The target was a diadenosine tetraphosphate (Ap4A) hydrolase, or another HIT family hydrolase, from Marinomonas fungiae.

Target sequence: MFELDAVLERDSVWVGDFPLCQLRLINNRKAPWFILVPKCEEVEEIHHLDQEERVQLMAESCLVAETMQDIFSPDKLNVAAIGNKVRQLHLHHVARFESDECWPEPVWGKMTQEVYSEEELASILQKVTGLLADDLVTAYK

Starting minibinder: MSEEEAALYAKYGDAVALLFDSEDEYIEWLRRIGFSREEAEEMAAEFVANDGDLTEEDWALIREFLREYRALRRRERRRRR

Predicted starting complex, target first:
């Protein structure tokens, strides 16, 4: 049975489910930052997924990336799996701006947390789920 | 703005503006996708913040615009190669 890692649950907000992954928003208003968590037991690395799952992961990742581009118009997207502290596979998608506090450095280990207000969360979740309505199986309401 | 982009905006009007919470947010988005400040301000001149929930019809128009816009940008990137 799939179970989300407690640190990921603590530090993010559920957005919706794709066929393979949970989509979650990292609770840091300093940068729009989403993770995909494949709903698979004991998966820690991308190569633990079978070939169909890898193709599906990339398709879901590209839907997230396109949505982030549409909403935030970032200067770059950073996409990475960084599992040194949380071993459960989670694929980060981070919108980067030349004006953000860490540019040009990666955010991992550098960007400090500032949580969203309730109003900010509602707005960003509504936009993302509205744009992904045809792709998410279930979604935040 | 290319003729293809202009035709896309003519077809959907300013439906994409519904995605944004304020005129300033919409203007900044327009500037990031390539419009000058003057162009963006002119396009946003009649912006009215939506004070209610967007309908599914509104969302469908926004999604259709963005789908076509992404396809246009993909073709443009490939032509530059």
């Amino acid at each position: 049975m799939f179970e989300l890692d407690a640190v990921l649950e603590r530090d993010s907000v559920w957005v919706g489910d794709f066929p393979l992954c949970q989509l979650r928003l990292i609770n840091n208003r300093k940068a729009p930052w989403f993770i995909l968590v494949p709903k698979c037991e004991e998966v820690e690395e991308i190569h633990h997924l079978d070939q169909e799952e890898r193709v599906q992961l990339m398709a879901e990742s590209c839907l997230v990336a396109e949505t982030m581009q549409d909403i935030f118009s970032p200067d770059k997207l950073n996409v990475a799996a960084i599992g040194n502290k949380v071993r459960q596979l989670h694929l980060h998608h981070v919108a980067r701006f030349e004006s953000d506090e860490c540019w040009p450095e990666p955010v991992w280990g550098k960007m400090t947390q500032e949580v969203y207000s309730e109003e900010e969360l509602a707005s960003i979740l509504q936009k993302v789920t509205g744009l992904l309505a045809d792709d998410l199986v279930t979604a935040y309401k | 703005m290319s003729e293809e982009e202009a035709a896309l905006y003519a077809k959907y009007g300013d439906a994409v503006a519904l995605l944004f919470d304020s005129e300033d947010e919409y203007i900044e988005w327009l500037r990031r996708i390539g419009f000058s400040r003057e162009e963006a301000e002119e396009m946003a001149a009649e912006f009215v913040a939506n004070d209610g929930d967007l309908t599914e019809e509104d969302w469908a128009l926004i999604r259709e615009f963005l789908r076509e816009y992404r396809a246009l940008r993909r073709r443009e990137r490939r032509r530059r190669r």

Every structure and binding outcome described here was computed, not measured.

## Mutant 1

The starting binder, the first reference, received D21Y, R70L and R74K. Loop residue D21 had hydrogen-bonded to target S123 and paired with K127. In helix 4, R70 had formed salt bridges with target E66 and D70, while R74 had no stable contact.

The predicted effect was strongly negative. No reliable binding arrangement emerged, perhaps because charge pairing was removed at both positions 21 and 70.

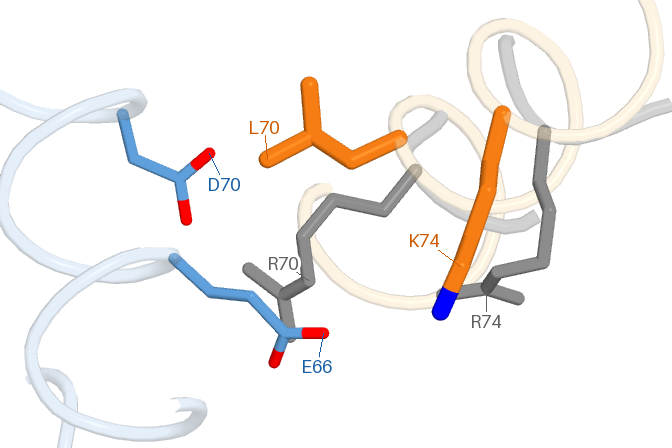
R70L and R74K near target E66 and D70, overlaid on the reference pose, with old side chains gray, new ones orange and target residues blue. In every panel, a dashed line is a polar contact in that particular model; the text goes by what most predictions agree on, which may be fewer bonds.

## Mutant 2

E28R and R32H altered helix 2. E28 had no lasting contact, whereas R32 had reached the target's S73 backbone, F97 and D75.

The pair was computed to be highly favorable and became the reference. R28 took over the S73 backbone hydrogen bond, the packing against S73 and F97, and the D75 salt bridge. H32 also bonded to S73, although binder W29 lost its bond to the target's D70 backbone. Position 28 may be the better place for an arginine facing D75, but neither change was tested alone.

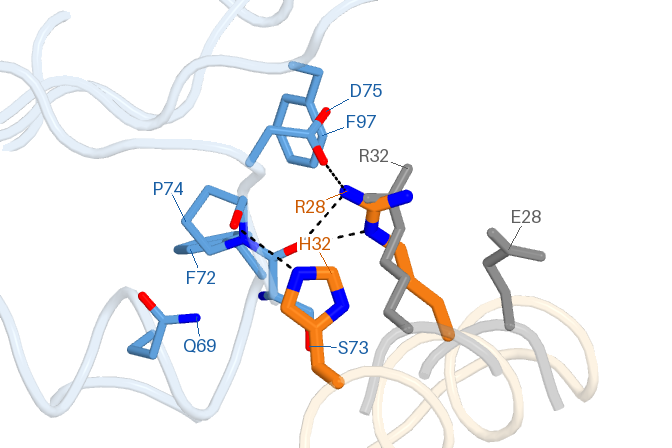
E28R and R32H near target Q69, S73, D75 and F97.

## Mutant 3

This mutant combined F20E, D53N and R63Q. In the binder's loops, F20 had grazed target D70, I71 and K127, and D53 had brushed Q126. R63, in helix 4, had bonded to the target's G130 backbone, rested against L131 and paired with D134.

The changes were predicted to destabilize the complex severely, and the binder could not be placed with confidence. Losing the arginine and putting an acid near target D70 were both plausible causes.

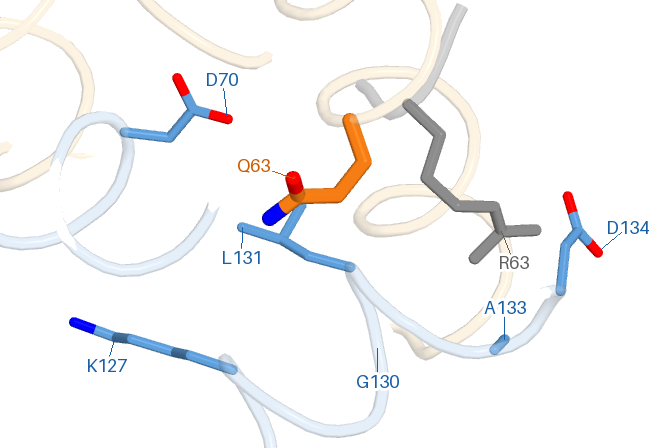
R63Q near target G130, L131 and D134, overlaid on the reference pose.

## Mutant 4

L66F replaced a helix 4 leucine that had lain against target D70 and L131.

It was predicted to stabilize the complex and was carried forward. F66 touched only D70, and binder R63 lost its salt bridge to D134. The contacts did not explain the gain, though the larger ring may have filled the space better.

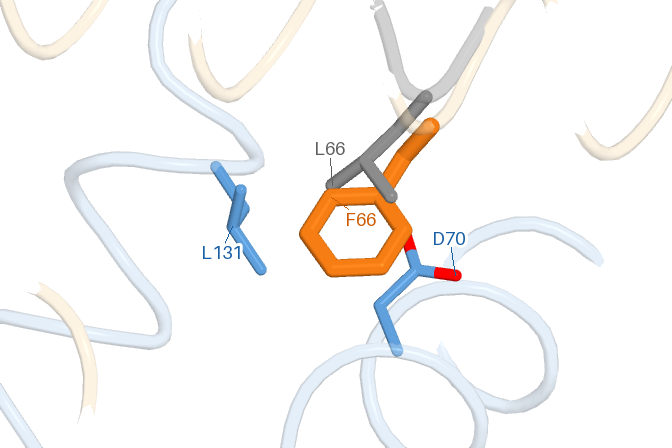
L66F beside target D70 and L131.

## Mutant 5

Next came F20Y, W29F and D58Q. F20 had lightly touched target I71 and K127, W29 in helix 2 had skimmed S73, and D58 in helix 4 had no steady partner.

The predicted effect was positive, making this the reference. Y20 hydrogen-bonded to the target's D70 backbone and nestled against I71, and binder R63 regained D134. F29 stayed marginal and Q58 unengaged. The tyrosine hydroxyl was a plausible contributor, but was not isolated.

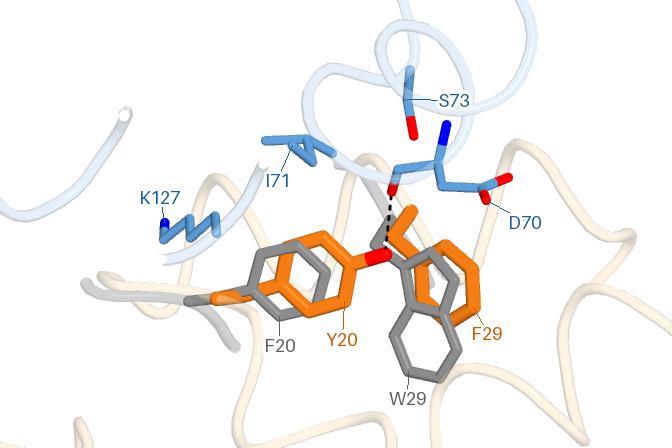
F20Y and W29F near target D70, I71, S73 and K127.

## Mutant 6

Y20E, R28K and R70S replaced the binder residues engaging, respectively, target D70 and I71, the S73/D75/F97 patch, and the acids E66 and D70.

The set was computed to be very unfavorable, with no dependable model of the complex. Lysine kept the charge at 28, but the other changes probably left an acidic stretch of the target facing a less suitable surface.

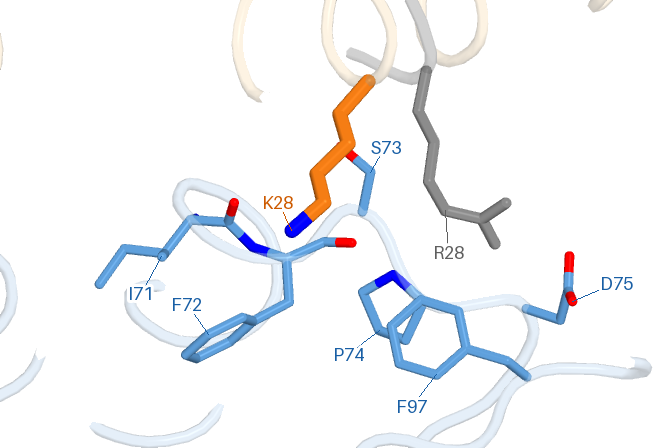
R28K near target S73, D75 and F97, overlaid on the reference pose.

## Mutant 7

The changes were F29W, I62M and R63Y. F29 had grazed target D70 and S73, I62 in helix 4 had grazed L131, and R63 had held G130, L131 and D134.

A large destabilization was predicted. W29 leaned on target D70, M62 found no steady partner, and Y63 lay across G130, L131 and A133. Binder R67 picked up D134, but the G130 hydrogen bond disappeared, as did binder D21's bond to S123. Added packing apparently could not replace these polar contacts.

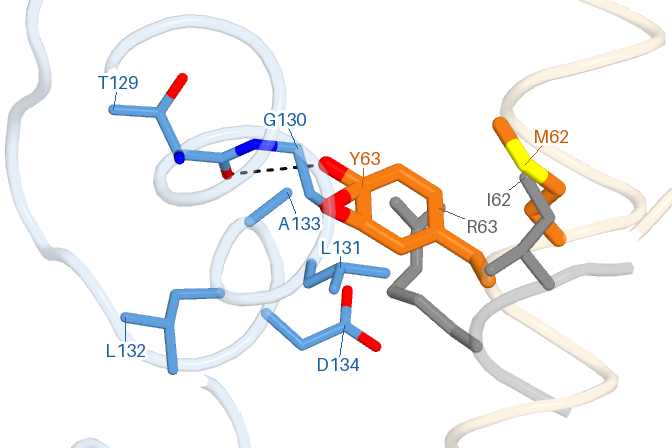
R63Y and I62M near target G130, L131, A133 and D134.

## Mutant 8

R28T and R63F removed the arginines paired with target D75 and D134.

The predicted effect was strongly negative. T28 only brushed target S73, F63 only brushed L131, and binder Y20 left I71. Neither replacement offered arginine's reach or charge, which probably explained the loss.

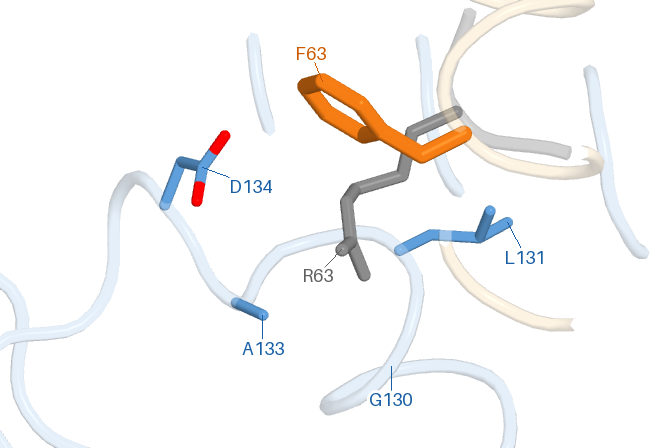
R63F near target G130, L131 and D134.

## Mutant 9

L19V, R28N and R63I changed the same arginines plus a helix 1 leucine that had lain against target K127 and bonded to it through the backbone.

This combination was computed to be unfavorable. V19 kept only the backbone bond, N28 bonded to the target's S73 backbone, and I63 contacted L131. These remnants may have softened the loss of the salt bridges.

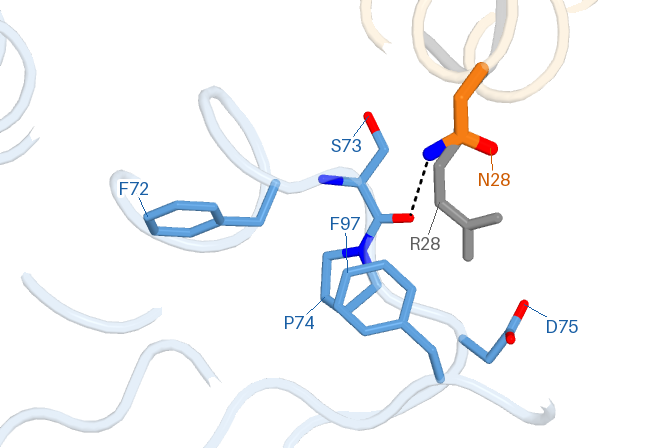
R28N near target S73, D75 and F97.

## Mutant 10

R28V alone replaced the arginine spanning target S73, D75 and F97.

It was predicted to destabilize the complex. V28 retained only a faint touch on S73. This isolated the value of R28, probably because a short nonpolar side chain can neither donate a hydrogen bond nor pair with D75.

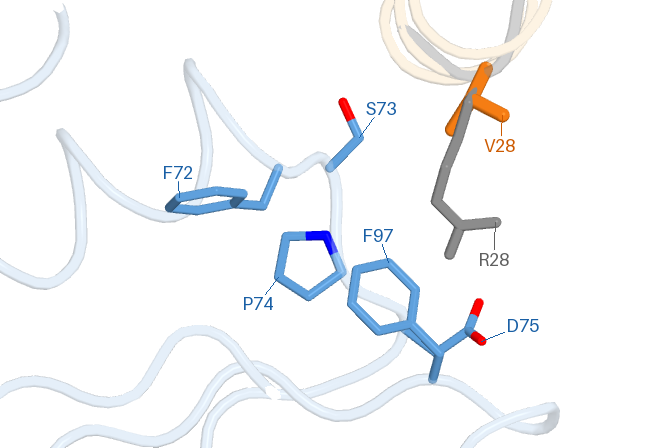
R28V near target S73, D75 and F97.

## Mutant 11

Y20F removed the hydroxyl from the residue bonded to the target's D70 backbone, and R70Y replaced the arginine paired with target E66 and D70.

The predicted effect was negative. F20 made only glancing contacts, while Y70 bonded to and lay against target D70 but lost E66. Either the missing hydroxyl or the missing charge could have been responsible.

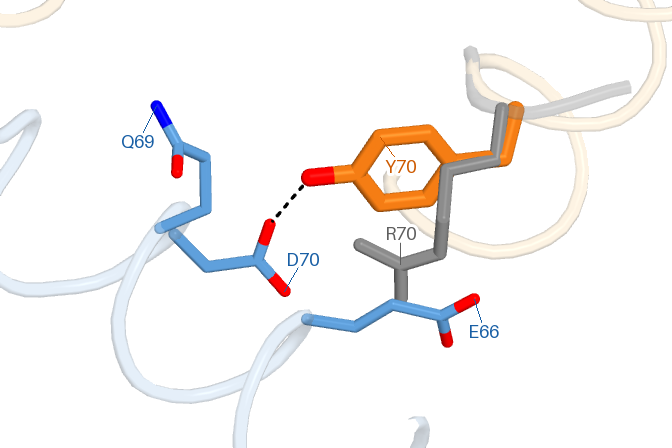
R70Y near target E66, Q69 and D70.

## Mutant 12

H32Y accompanied R67K. In the current reference, H32 had hydrogen-bonded to target Q69 and rested against Q69 and S73. R67, in helix 4, had no persistent contact.

The pair was computed to be about neutral and was not adopted. Y32 kept only the packing with Q69, and K67 remained free, suggesting that the histidine's hydrogen bond mattered little.

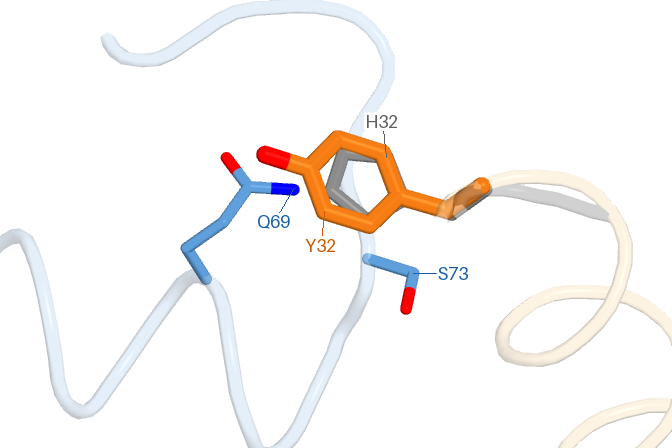
H32Y beside target Q69 and S73.

## Mutant 13

H32F alone replaced the histidine at target Q69 and S73.

The predicted effect was negligible, so the reference stood. F32 lay against both residues without a hydrogen bond. Any of these flat rings seemed adequate here.

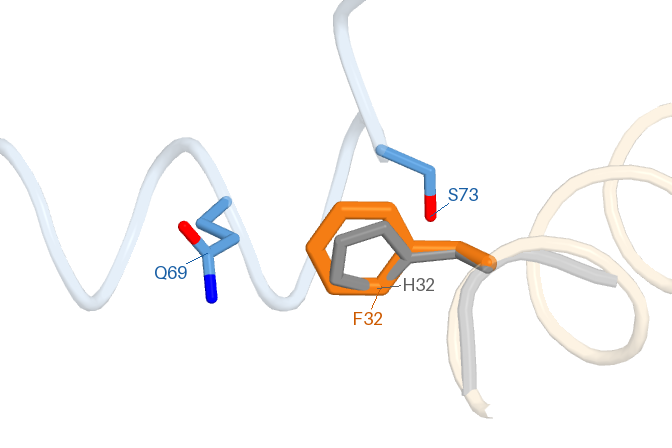
H32F beside target Q69 and S73.

## Mutant 14

Y20M, E25R and R28G were combined. Y20 had engaged target D70 and I71, E25 in helix 2 had skimmed K127, and R28 had spanned S73, D75 and F97.

They were predicted to destabilize the complex greatly. M20, R25 and G28 made only fleeting contacts, and binder D21 lost target S123. The new arginine did not reach D75, and glycine may also have weakened the helix.

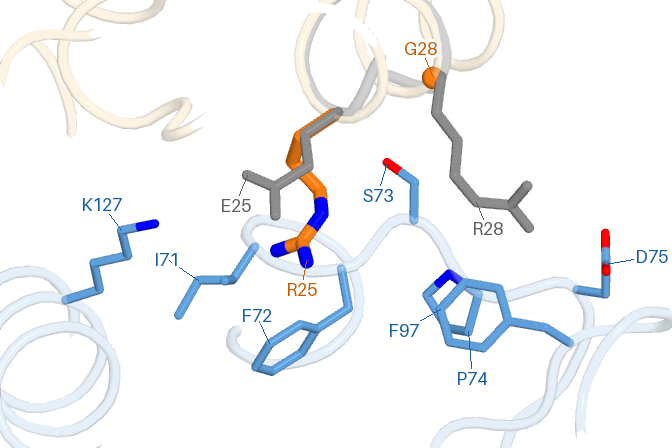
R28G and E25R near target I71, F72, S73, D75 and F97.

## Mutant 15

F66R replaced the ring resting on target D70.

The change was computed to be unfavorable. R66 formed a salt bridge with target D70, bonded to T67 and touched L131, but binder R70 lost its salt bridge to target E66. The neighboring arginines may have competed for the same acidic patch.

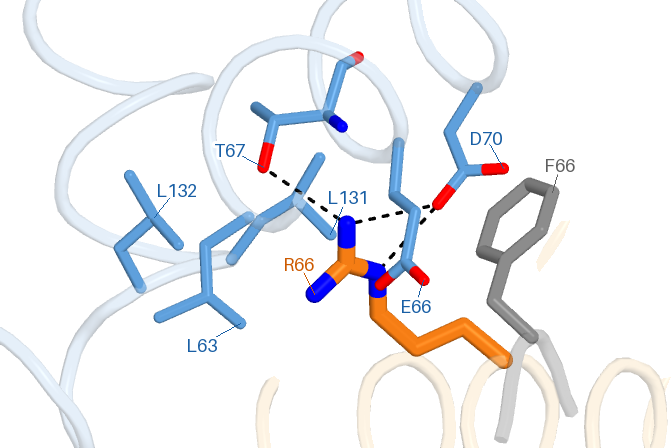
F66R near target E66, T67, D70 and L131.

## Mutant 16

D21E, F66H and R70K were introduced together. D21 had held target S123 and K127, F66 had covered target D70, and R70 had paired with both nearby acids.

The predicted effect was markedly negative. E21 preserved its partners and H66 bonded to target D70, but K70 formed no salt bridge and binder Y20 left I71. Keeping the charge at 70 was apparently insufficient, although the more polar ring at 66 could also have contributed.

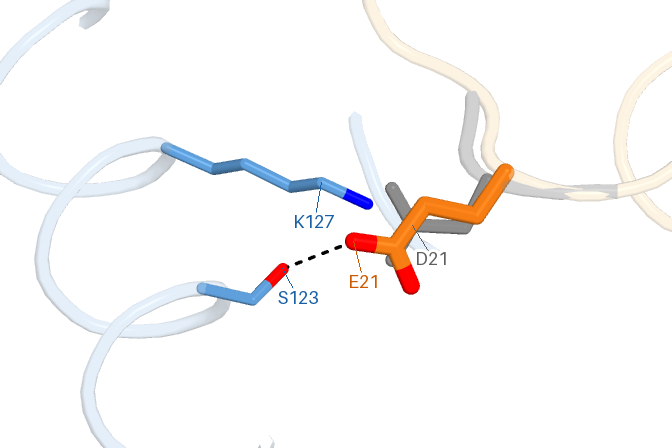
D21E beside target S123 and K127.

## Mutant 17

R63Q, F66H and R67A all lay in helix 4. R63 had engaged target G130, L131 and D134, F66 had touched D70, and R67 had been free.

The set was computed to be highly unfavorable. Q63 bonded to the target's L131 backbone but lacked the D134 salt bridge, H66 bonded to D70, and A67 stayed free. Binder Y20 again left I71. Neutral hydrogen bonds apparently did not make up for the lost charge and packing.

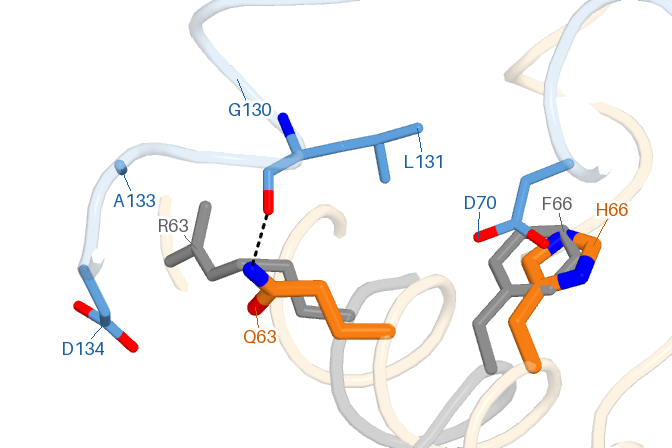
R63Q and F66H near target D70, G130, L131 and D134.

## Mutant 18

W59Y replaced the helix 4 tryptophan covering target Q126, K127, G130 and L131.

Predicted stability was essentially unchanged, and the reference was retained. Y59 covered the same residues and added hydrogen bonds to Q126, while binder D21 lost its bond to S123. These effects may have offset each other.

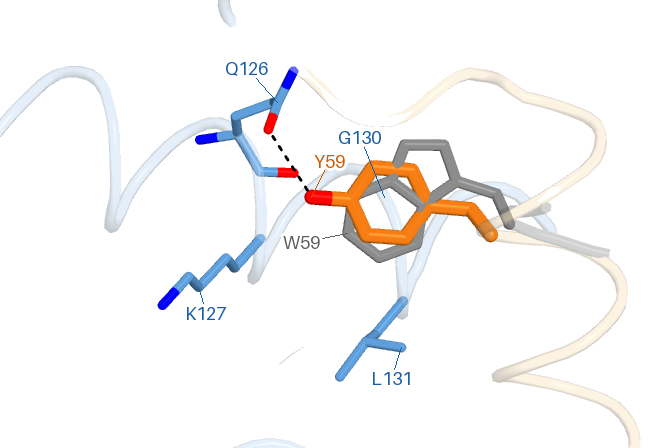
W59Y against target Q126, K127, G130 and L131.

## Final design

Mutant 5 was the best overall, carrying F20Y, E28R, W29F, R32H, D58Q and L66F. It had a confidently modelled interface and was predicted to be far more favorable than the start.

Final sequence: MSEEEAALYAKYGDAVALLYDSEDEYIRFLRHIGFSREEAEEMAAEFVANDGDLTEEQWALIREFFREYRALRRRERRRRR

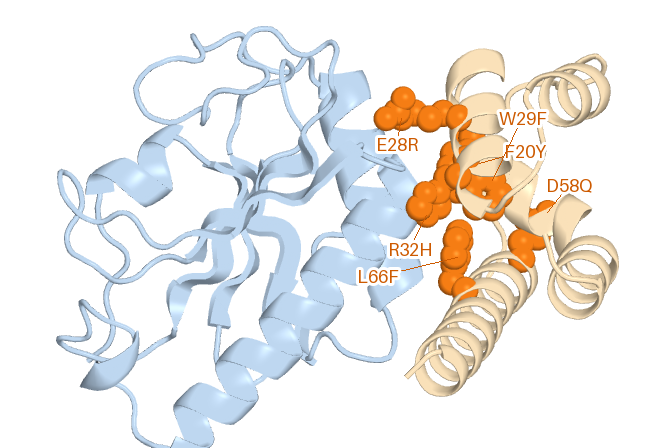
The final complex, with the target pale blue, the binder pale orange and side chains that differ from the start as orange spheres.

## What the predictions favored

The predictions favored binder arginines facing the target's acids: R28 at D75, R63 at D134, and R70 at E66 and D70. The evidence was cleanest for R28, since 63 and 70 were only changed in combinations. Every mutant that replaced any of them fared worse, even with lysine.

Aromatic binder residues were favored between these anchors: tyrosine at 20 against the target's D70 backbone and I71, phenylalanine at 66 over target D70, tryptophan or tyrosine at 59 across Q126 to L131, and histidine, phenylalanine or tyrosine at 32 beside Q69. Binder L19 and the acidic D21 completed the modelled interface at target K127 and S123, though neither was tested alone.

The predictions argued against shortening or neutralizing the anchoring arginines and against another arginine at 66. Glutamate at 20 and histidine at 66 also looked risky, having appeared only in strongly unfavorable combinations.